The starting design is a 126-residue nanobody set against a bacterial SLH domain-containing protein, mainly across a short strand and its neighbouring loops.

Target sequence: MNEERDRFLTEYMGWCWHDYDPDKPLNTYSLEAYVCKKCKGFILGNNDFSVEEDFGKLFVWAEEQDYLTELVRGFEGKDFTDSAQGSLYRNEFADALYEFLKSRNT

Starting nanobody: EVQLVESGGGLVQPGGSLRLSCAASGRTFNIEIMAWYRQAPGKGRELVAGISNDGRTKYADSVKGRFTISRDNAKNTLYLQMNSLRPEDTAVYYCVALQVDESVEEPTYDSAIEYWGQGTLVTVSS

Predicted complex (target, then binder):
């Protein structure tokens, strides 16, 4: 997990990077849910864009941005769900997006 | 008050698929997390999958890669797509919702309002 990258990307998309106590889950049958001190919501932790479900939200968001068309096309043909290499491709995409967006904010 | 109604259970052969639905009605704003739990005969309830309103998901190891949780916030409906079903998936599946108690100024782990559906039976047998 790359916390600096994933925090930046989460906040860039306008989502909360949650502030919560991992030792105080909500009292529900093995579901490790938490209360975020910032947004006051019940949450399941922070995004990890190397993980398939979290990555999917990032990729859908990126596809919706016209200024990211060339970046998205650069990963054409890479299977983000591949059992052997999917995590590598997800990290490569997230890293590339992070560097691109960071350079735009200078 | 929130009411949860599950549907889509039934009898299916091993390797088959089912899609469960859970419709939430009533005061459904501030439902932050929805989840599926299951209970096999003679066993305790166990988490199957959970999803937050910001779309983050968790899965039990036993169903990962076979089941997909999703929710339609506009319809207040929770789904579970179950593929590659096995006999050990036989259970009553419950829809669960966690709602923030608006009367509490600072939510804590004890301030969640928890709702359960009546359950829908899934039987995987040849």
């Amino acid at each position: 997990m790359n916390e600096e990258r994933d925090r930046f990307l989460t906040e860039y998309m306008g989502w909360c990077w949650h502030d919560y106590d991992p030792d105080k889950p909500l009292n529900t049958y093995s579901l490790e849910a938490y209360v975020c001190k910032k947004c006051k919501g019940f949450i399941l932790g922070n995004n990890d864009f190397s993980v398939e479900e979290d990555f999917g939200k990032l990729f859908v968001w990126a596809e919706e941005q016209d200024y990211l068309t060339e970046l998205v096309r650069g990963f054409e043909g890479k299977d983000f769900t591949d059992s052997a290499q999917g995590s590598l491709y997800r990290n490569e995409f997230a890293d590339a997006l992070y560097e691109f967006l960071k350079s735009r904010n200078t | 008050e929130v009411q949860l109604v599950e549907s889509g259970g039934g009898l299916v052969q091993p390797g088959g698929s089912l899609r469960l639905s859970c419709a939430a009605s009533g005061r459904t704003f501030n439902i932050e997390i929805m989840a599926w739990y299951r209970q096999a005969p003679g066993k305790g309830r166990e988490l199957v999958a959970g999803i937050s309103n910001d779309g983050r998901t968790k899965y039990a190891d036993s169903v990962k890669g076979r089941f997909t949780i999703s929710r339609d916030n506009a319809k207040n409906t929770l789904y579970l797509q179950m593929n590659s079903l096995r006999p050990e998936d036989t259970a009553v599946y419950y829809c669960v919702a966690l709602q923030v108690d608006e009367s509490v100024e600072e939510p804590t782990y004890d301030s969640a309002i928890e709702y359960w559906g009546q359950g829908t039976l899934v039987t995987v047998s040849s």

Numbering is sequential along each chain and follows no antibody scheme. Binder residues E32, I33, V100 and A112 gather around target F42, while CDR2 covers target L44 and reaches helical residues nearby. CDR3 also meets target K24, L26 and K40, and the framework rests against target Y29 and L31. All structures and binding effects here are computed estimates that await experimental confirmation. Each variant is built on the template, the best design so far.

R56W+P107E+S111W is predicted to impair binding. Binder R56 normally forms a salt bridge with target D54 and hydrogen bonds to the backbone of target L44 and N46, a network tryptophan is unlikely to reproduce. The variant has no reliable pose, however, and any of its mutations could contribute.

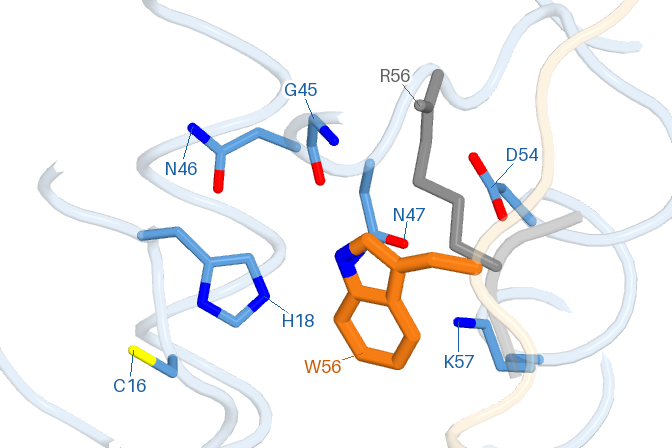
R56W is shown near target G45, N46 and D54, with the old side chain gray, the new one orange and target residues blue. Throughout, dashed lines are the polar contacts of just the one model drawn; some don't hold up in repeat predictions, and the text doesn't count them.

Relative to the template, Y109F makes the modelled interaction neither appreciably stronger nor weaker. This CDR3 tyrosine lies against target K24 and L26, and phenylalanine retains the L26 contact, suggesting that the hydroxyl adds little. The template is unchanged.

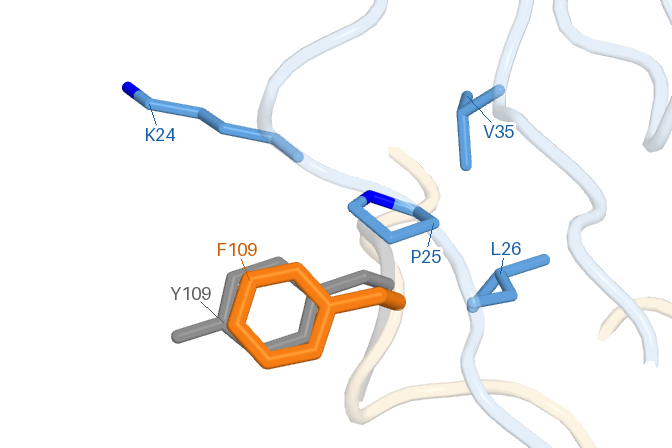
Y109F is shown with target K24, P25, L26 and V35.

If E32D+A35L+R56S goes ahead, the template is expected to remain the better binder. The mutations shorten a side chain touching target F42, add bulk beside target L31 and remove the charge paired with target D54. The variant cannot be placed with confidence, so the cause stays open.

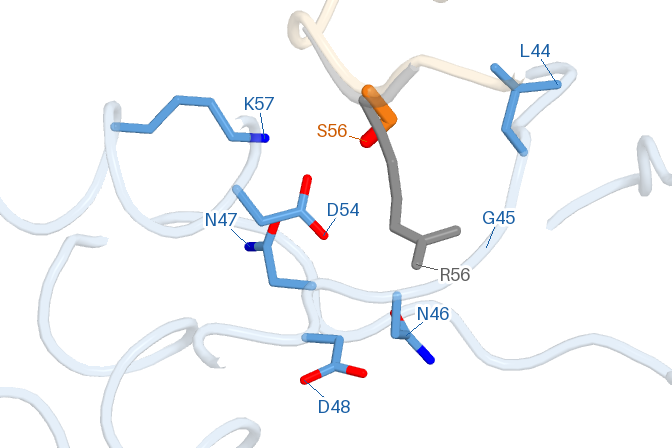
R56S is shown near target L44, N46 and D54.

The next variant modelled is Y109E, and it appears to enhance binding. Glutamate keeps the tyrosine's contacts with target K24 and L26, and its backbone now hydrogen bonds to that of target N27. A main-chain bond suggests that the benefit comes from how the loop settles. Y109E joins the template.

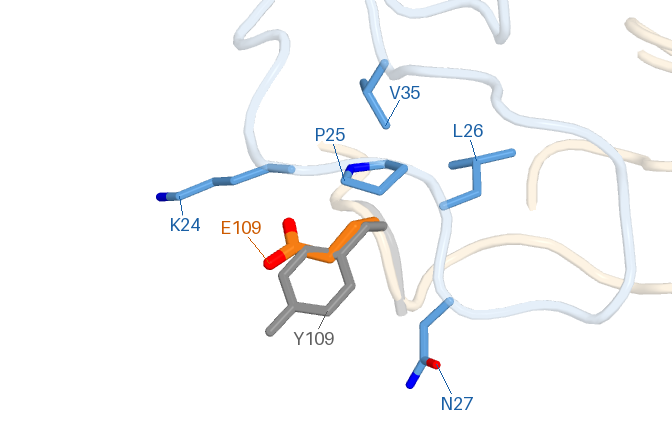
Y109E is shown with target K24, L26 and N27.

S52K+E109D+A112V is predicted to impair binding severely. In the template, the small S52 and A112 sit against target L44 and F42, respectively, and E109 bonds to target N27. Larger side chains may crowd those hydrophobic residues, though there is no dependable pose to confirm it.

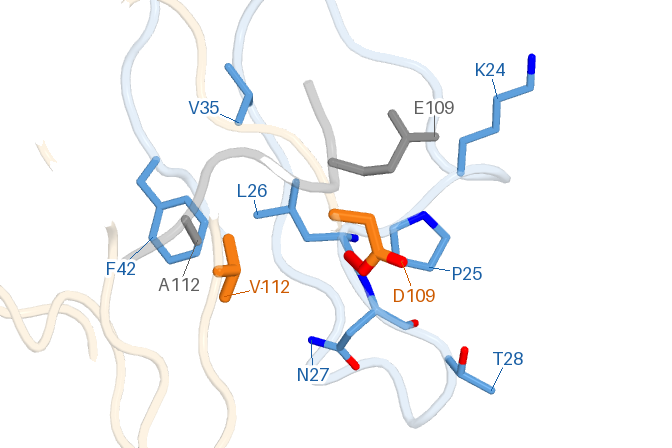
E109D and A112V are shown near target L26, N27 and F42.

Relative to the template, I33A+G50S makes the computed interaction much weaker. Binder I33 spans target F42 and L44, while G50 grazes target L31 and L44. Alanine probably gives up hydrophobic contact, but the variant's placement is uncertain and serine may also matter.

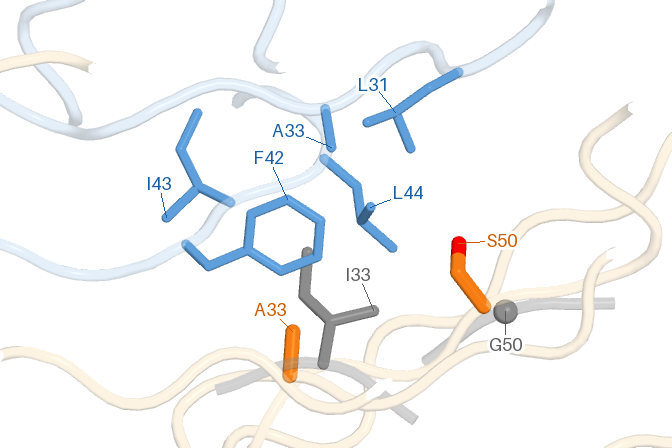
I33A and G50S are shown with target L31, F42 and L44.

With R56K+V100I, the template is expected to be outperformed. Lysine keeps the salt bridge to target D54 and the bond to the target N46 backbone, while binder K58 takes over bonding to the target L44 backbone. In CDR3, the larger isoleucine reaches target G41 as well as F42, and binder E32 gains a bond to the F42 backbone. The gain belongs to the pair, and both mutations are carried forward.

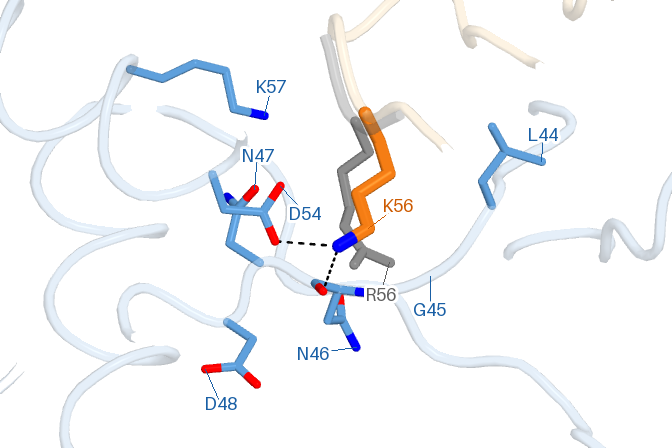
R56K is shown near target L44, N46 and D54.

E32Q+G55P+T108N, as modelled, appears to enhance binding. Binder Q32 keeps its bond to the target F42 backbone and adds contact with G41. P55 leans on target K57, which glycine only brushed, and bonds to it through the backbone. Proline may also steady CDR2, where binder T57 gains a backbone bond to target E53. Position 108 stays peripheral. All three mutations enter the template, their separate contributions unknown.

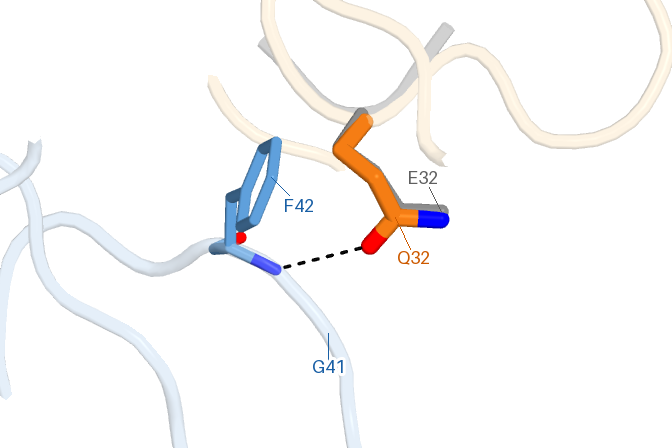
E32Q is shown beside target G41 and F42.

G50D+P107Y is predicted to impair binding. Tyrosine contacts target K40 as proline did, while aspartate presses on target L44, which glycine scarcely reached. A charge against leucine may be costly to desolvate. Binder I33 also loses target L31, and Y37 shifts its hydrogen bond from the backbone of target Y29 to S30.

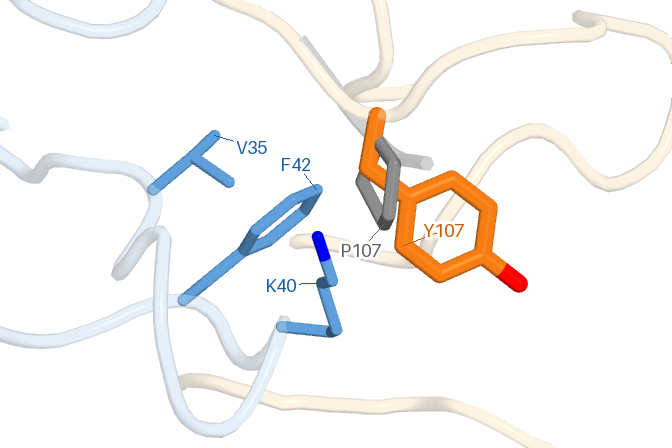
P107Y is shown with target V35, K40 and F42.

Relative to the template, P55G+I100P+E109D makes the modelled interaction weaker. Glycine largely releases target K57, and P100 keeps target F42 but loses G41. D109 preserves the backbone bond to target N27, so the contacts point more toward the other mutations.

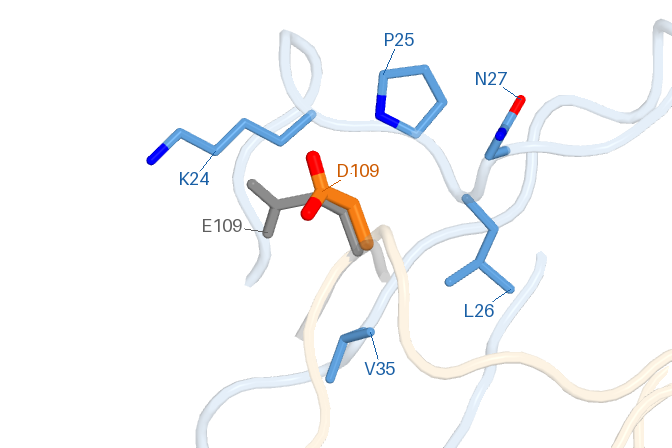
E109D is shown near target K24, L26 and N27.

If I33V+T57N+D110P goes ahead, the template is expected to be much the better binder. Valine retains target F42 but no longer reaches L31 or L44. Binder N57 loses threonine's hydrogen bonds to target E53, and P110 trades a bond to target N27 for contact with V35 and F42. The new packing apparently fails to repay these losses.

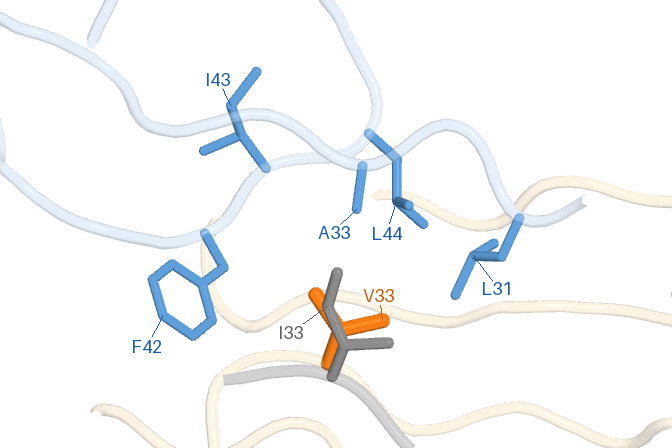
I33V is shown with target L31, F42 and L44.

Modelled on its own, S52L appears to impair binding severely. Serine touches target L44, and leucine touches I43 too, but binder I33 loses L44 and binder D54 loses its bond to target H18. The extra bulk seems to displace its neighbours, so a residue can gain contact while the interface suffers.

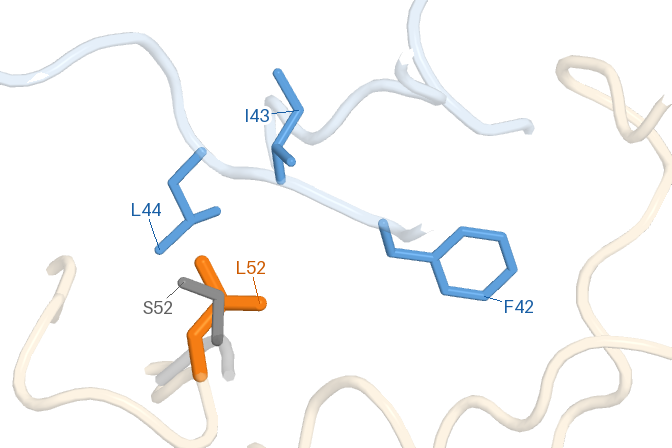
S52L is shown beside target F42, I43 and L44.

G50N+D54I+S111R is predicted to weaken binding greatly. Binder N50 now meets target L44 more closely, and R111 engages target K40 and F42, where serine made little contact. Isoleucine, however, cannot keep the aspartate's hydrogen bond to target H18, and binder K56 lets go of target N46. These polar losses may outweigh the gains.

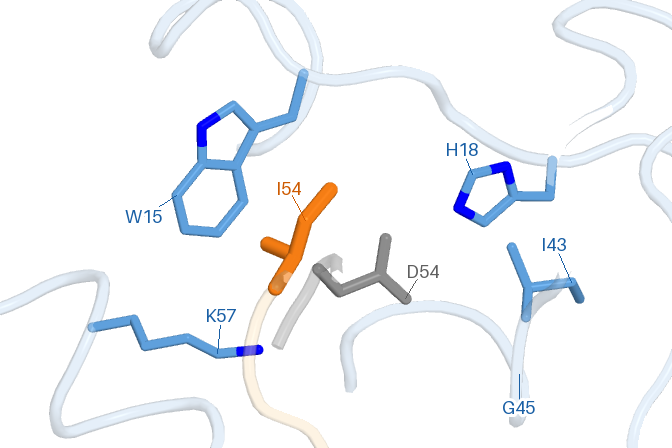
D54I is shown near target W15, H18 and K57.

Relative to the template, D54N+K56E+K58D makes the computed interaction weaker. Reversing the charge at binder position 56 removes the salt bridge to target D54, although glutamate picks up the bond to target H18 that binder N54 drops. D58 loses lysine's bond to the target E32 backbone, plausibly because a carboxylate cannot donate to a carbonyl.

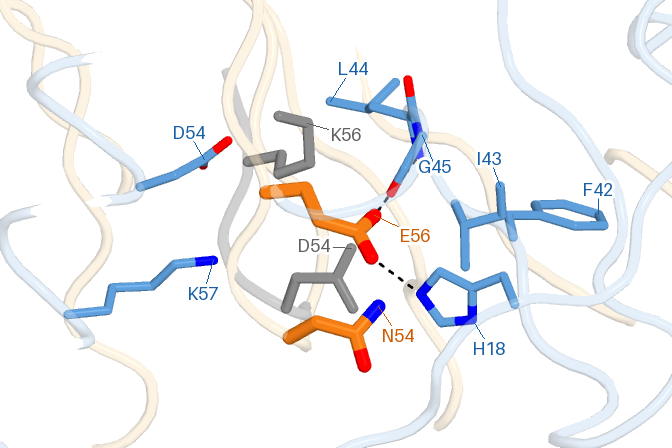
K56E and D54N are shown with target H18, L44 and D54.

With S52L+T57K+E109Y, the template is expected to remain far the better binder. No trustworthy pose emerges to show what becomes of the original contacts with target L44, E53 and N27. S52L is already damaging alone and could account for much of the drop.

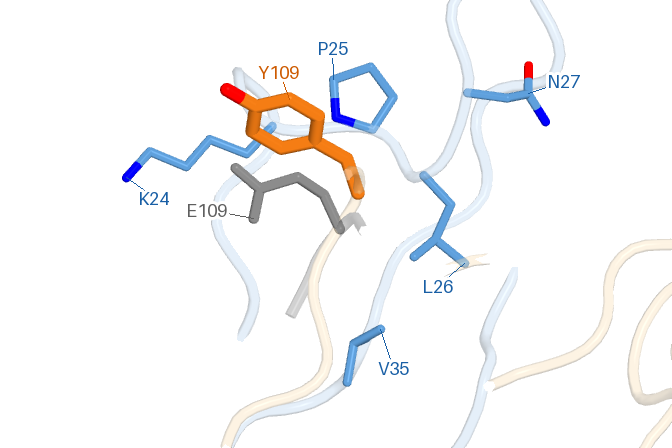
E109Y is shown near target K24, L26 and N27.

The variant modelled here is D54Y+P55G+I100E, and it appears to impair binding sharply. The CDR2 mutations give up hydrogen bonds to target H18 and K57. E100 loses target G41 and sets a charge beside F42, probably a poorer match for that ring than isoleucine.

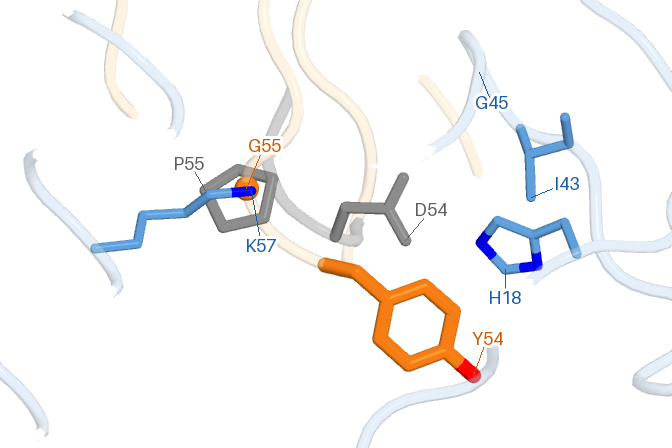
D54Y and P55G are shown with target H18, I43 and K57.

K56S+N108I is predicted to impair binding greatly. Serine still touches target L44 but loses lysine's salt bridge to target D54 and its contacts with G45 and N46. Binder position 108 is marginal before and after, making K56S the likelier cause, though it is not isolated.

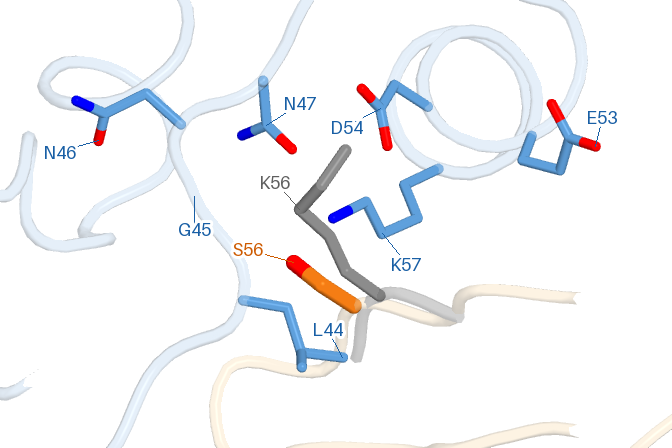
K56S is shown near target L44, N46 and D54.

The best design overall carries E32Q+G55P+R56K+V100I+T108N+Y109E. It has a confidently modelled interface and is predicted to bind far better than the start.

Final nanobody: EVQLVESGGGLVQPGGSLRLSCAASGRTFNIQIMAWYRQAPGKGRELVAGISNDPKTKYADSVKGRFTISRDNAKNTLYLQMNSLRPEDTAVYYCVALQIDESVEEPNEDSAIEYWGQGTLVTVSS

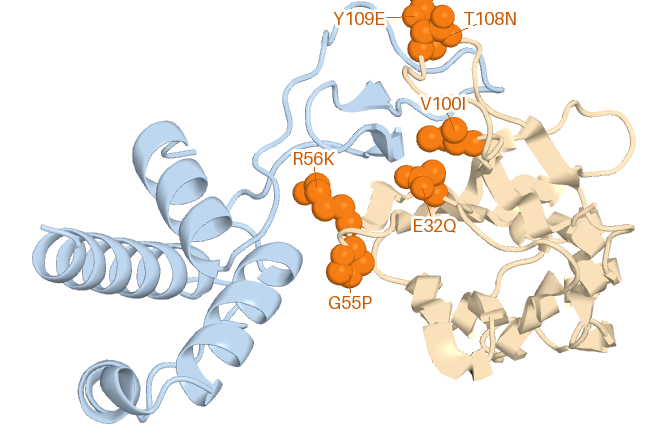
The final complex is shown with the target pale blue, the binder pale orange and side chains that differ from the start as orange spheres.

The predictions favor a binder that covers target F42 and L44 with closely fitted hydrophobic side chains: isoleucine at binder positions 33 and 100, alongside small residues at 50, 52 and 112. Around this core they favor a long, positive side chain at 56 for target D54 and the N46 backbone, aspartate at 54 for target H18, proline at 55 against target K57, threonine at 57 for target E53 and lysine at 58 for the target E32 backbone. Binder Q32 bonds to the backbone of target F42, and glutamate at 109 is preferred to tyrosine, apparently because it lets the main chain reach target N27.

The clearest thing to avoid is bulk at binder position 52. On the less direct evidence of combined mutations, the predictions also disfavor shrinking 33, enlarging 50, replacing the aspartate at 54 and removing the positive charge at 56.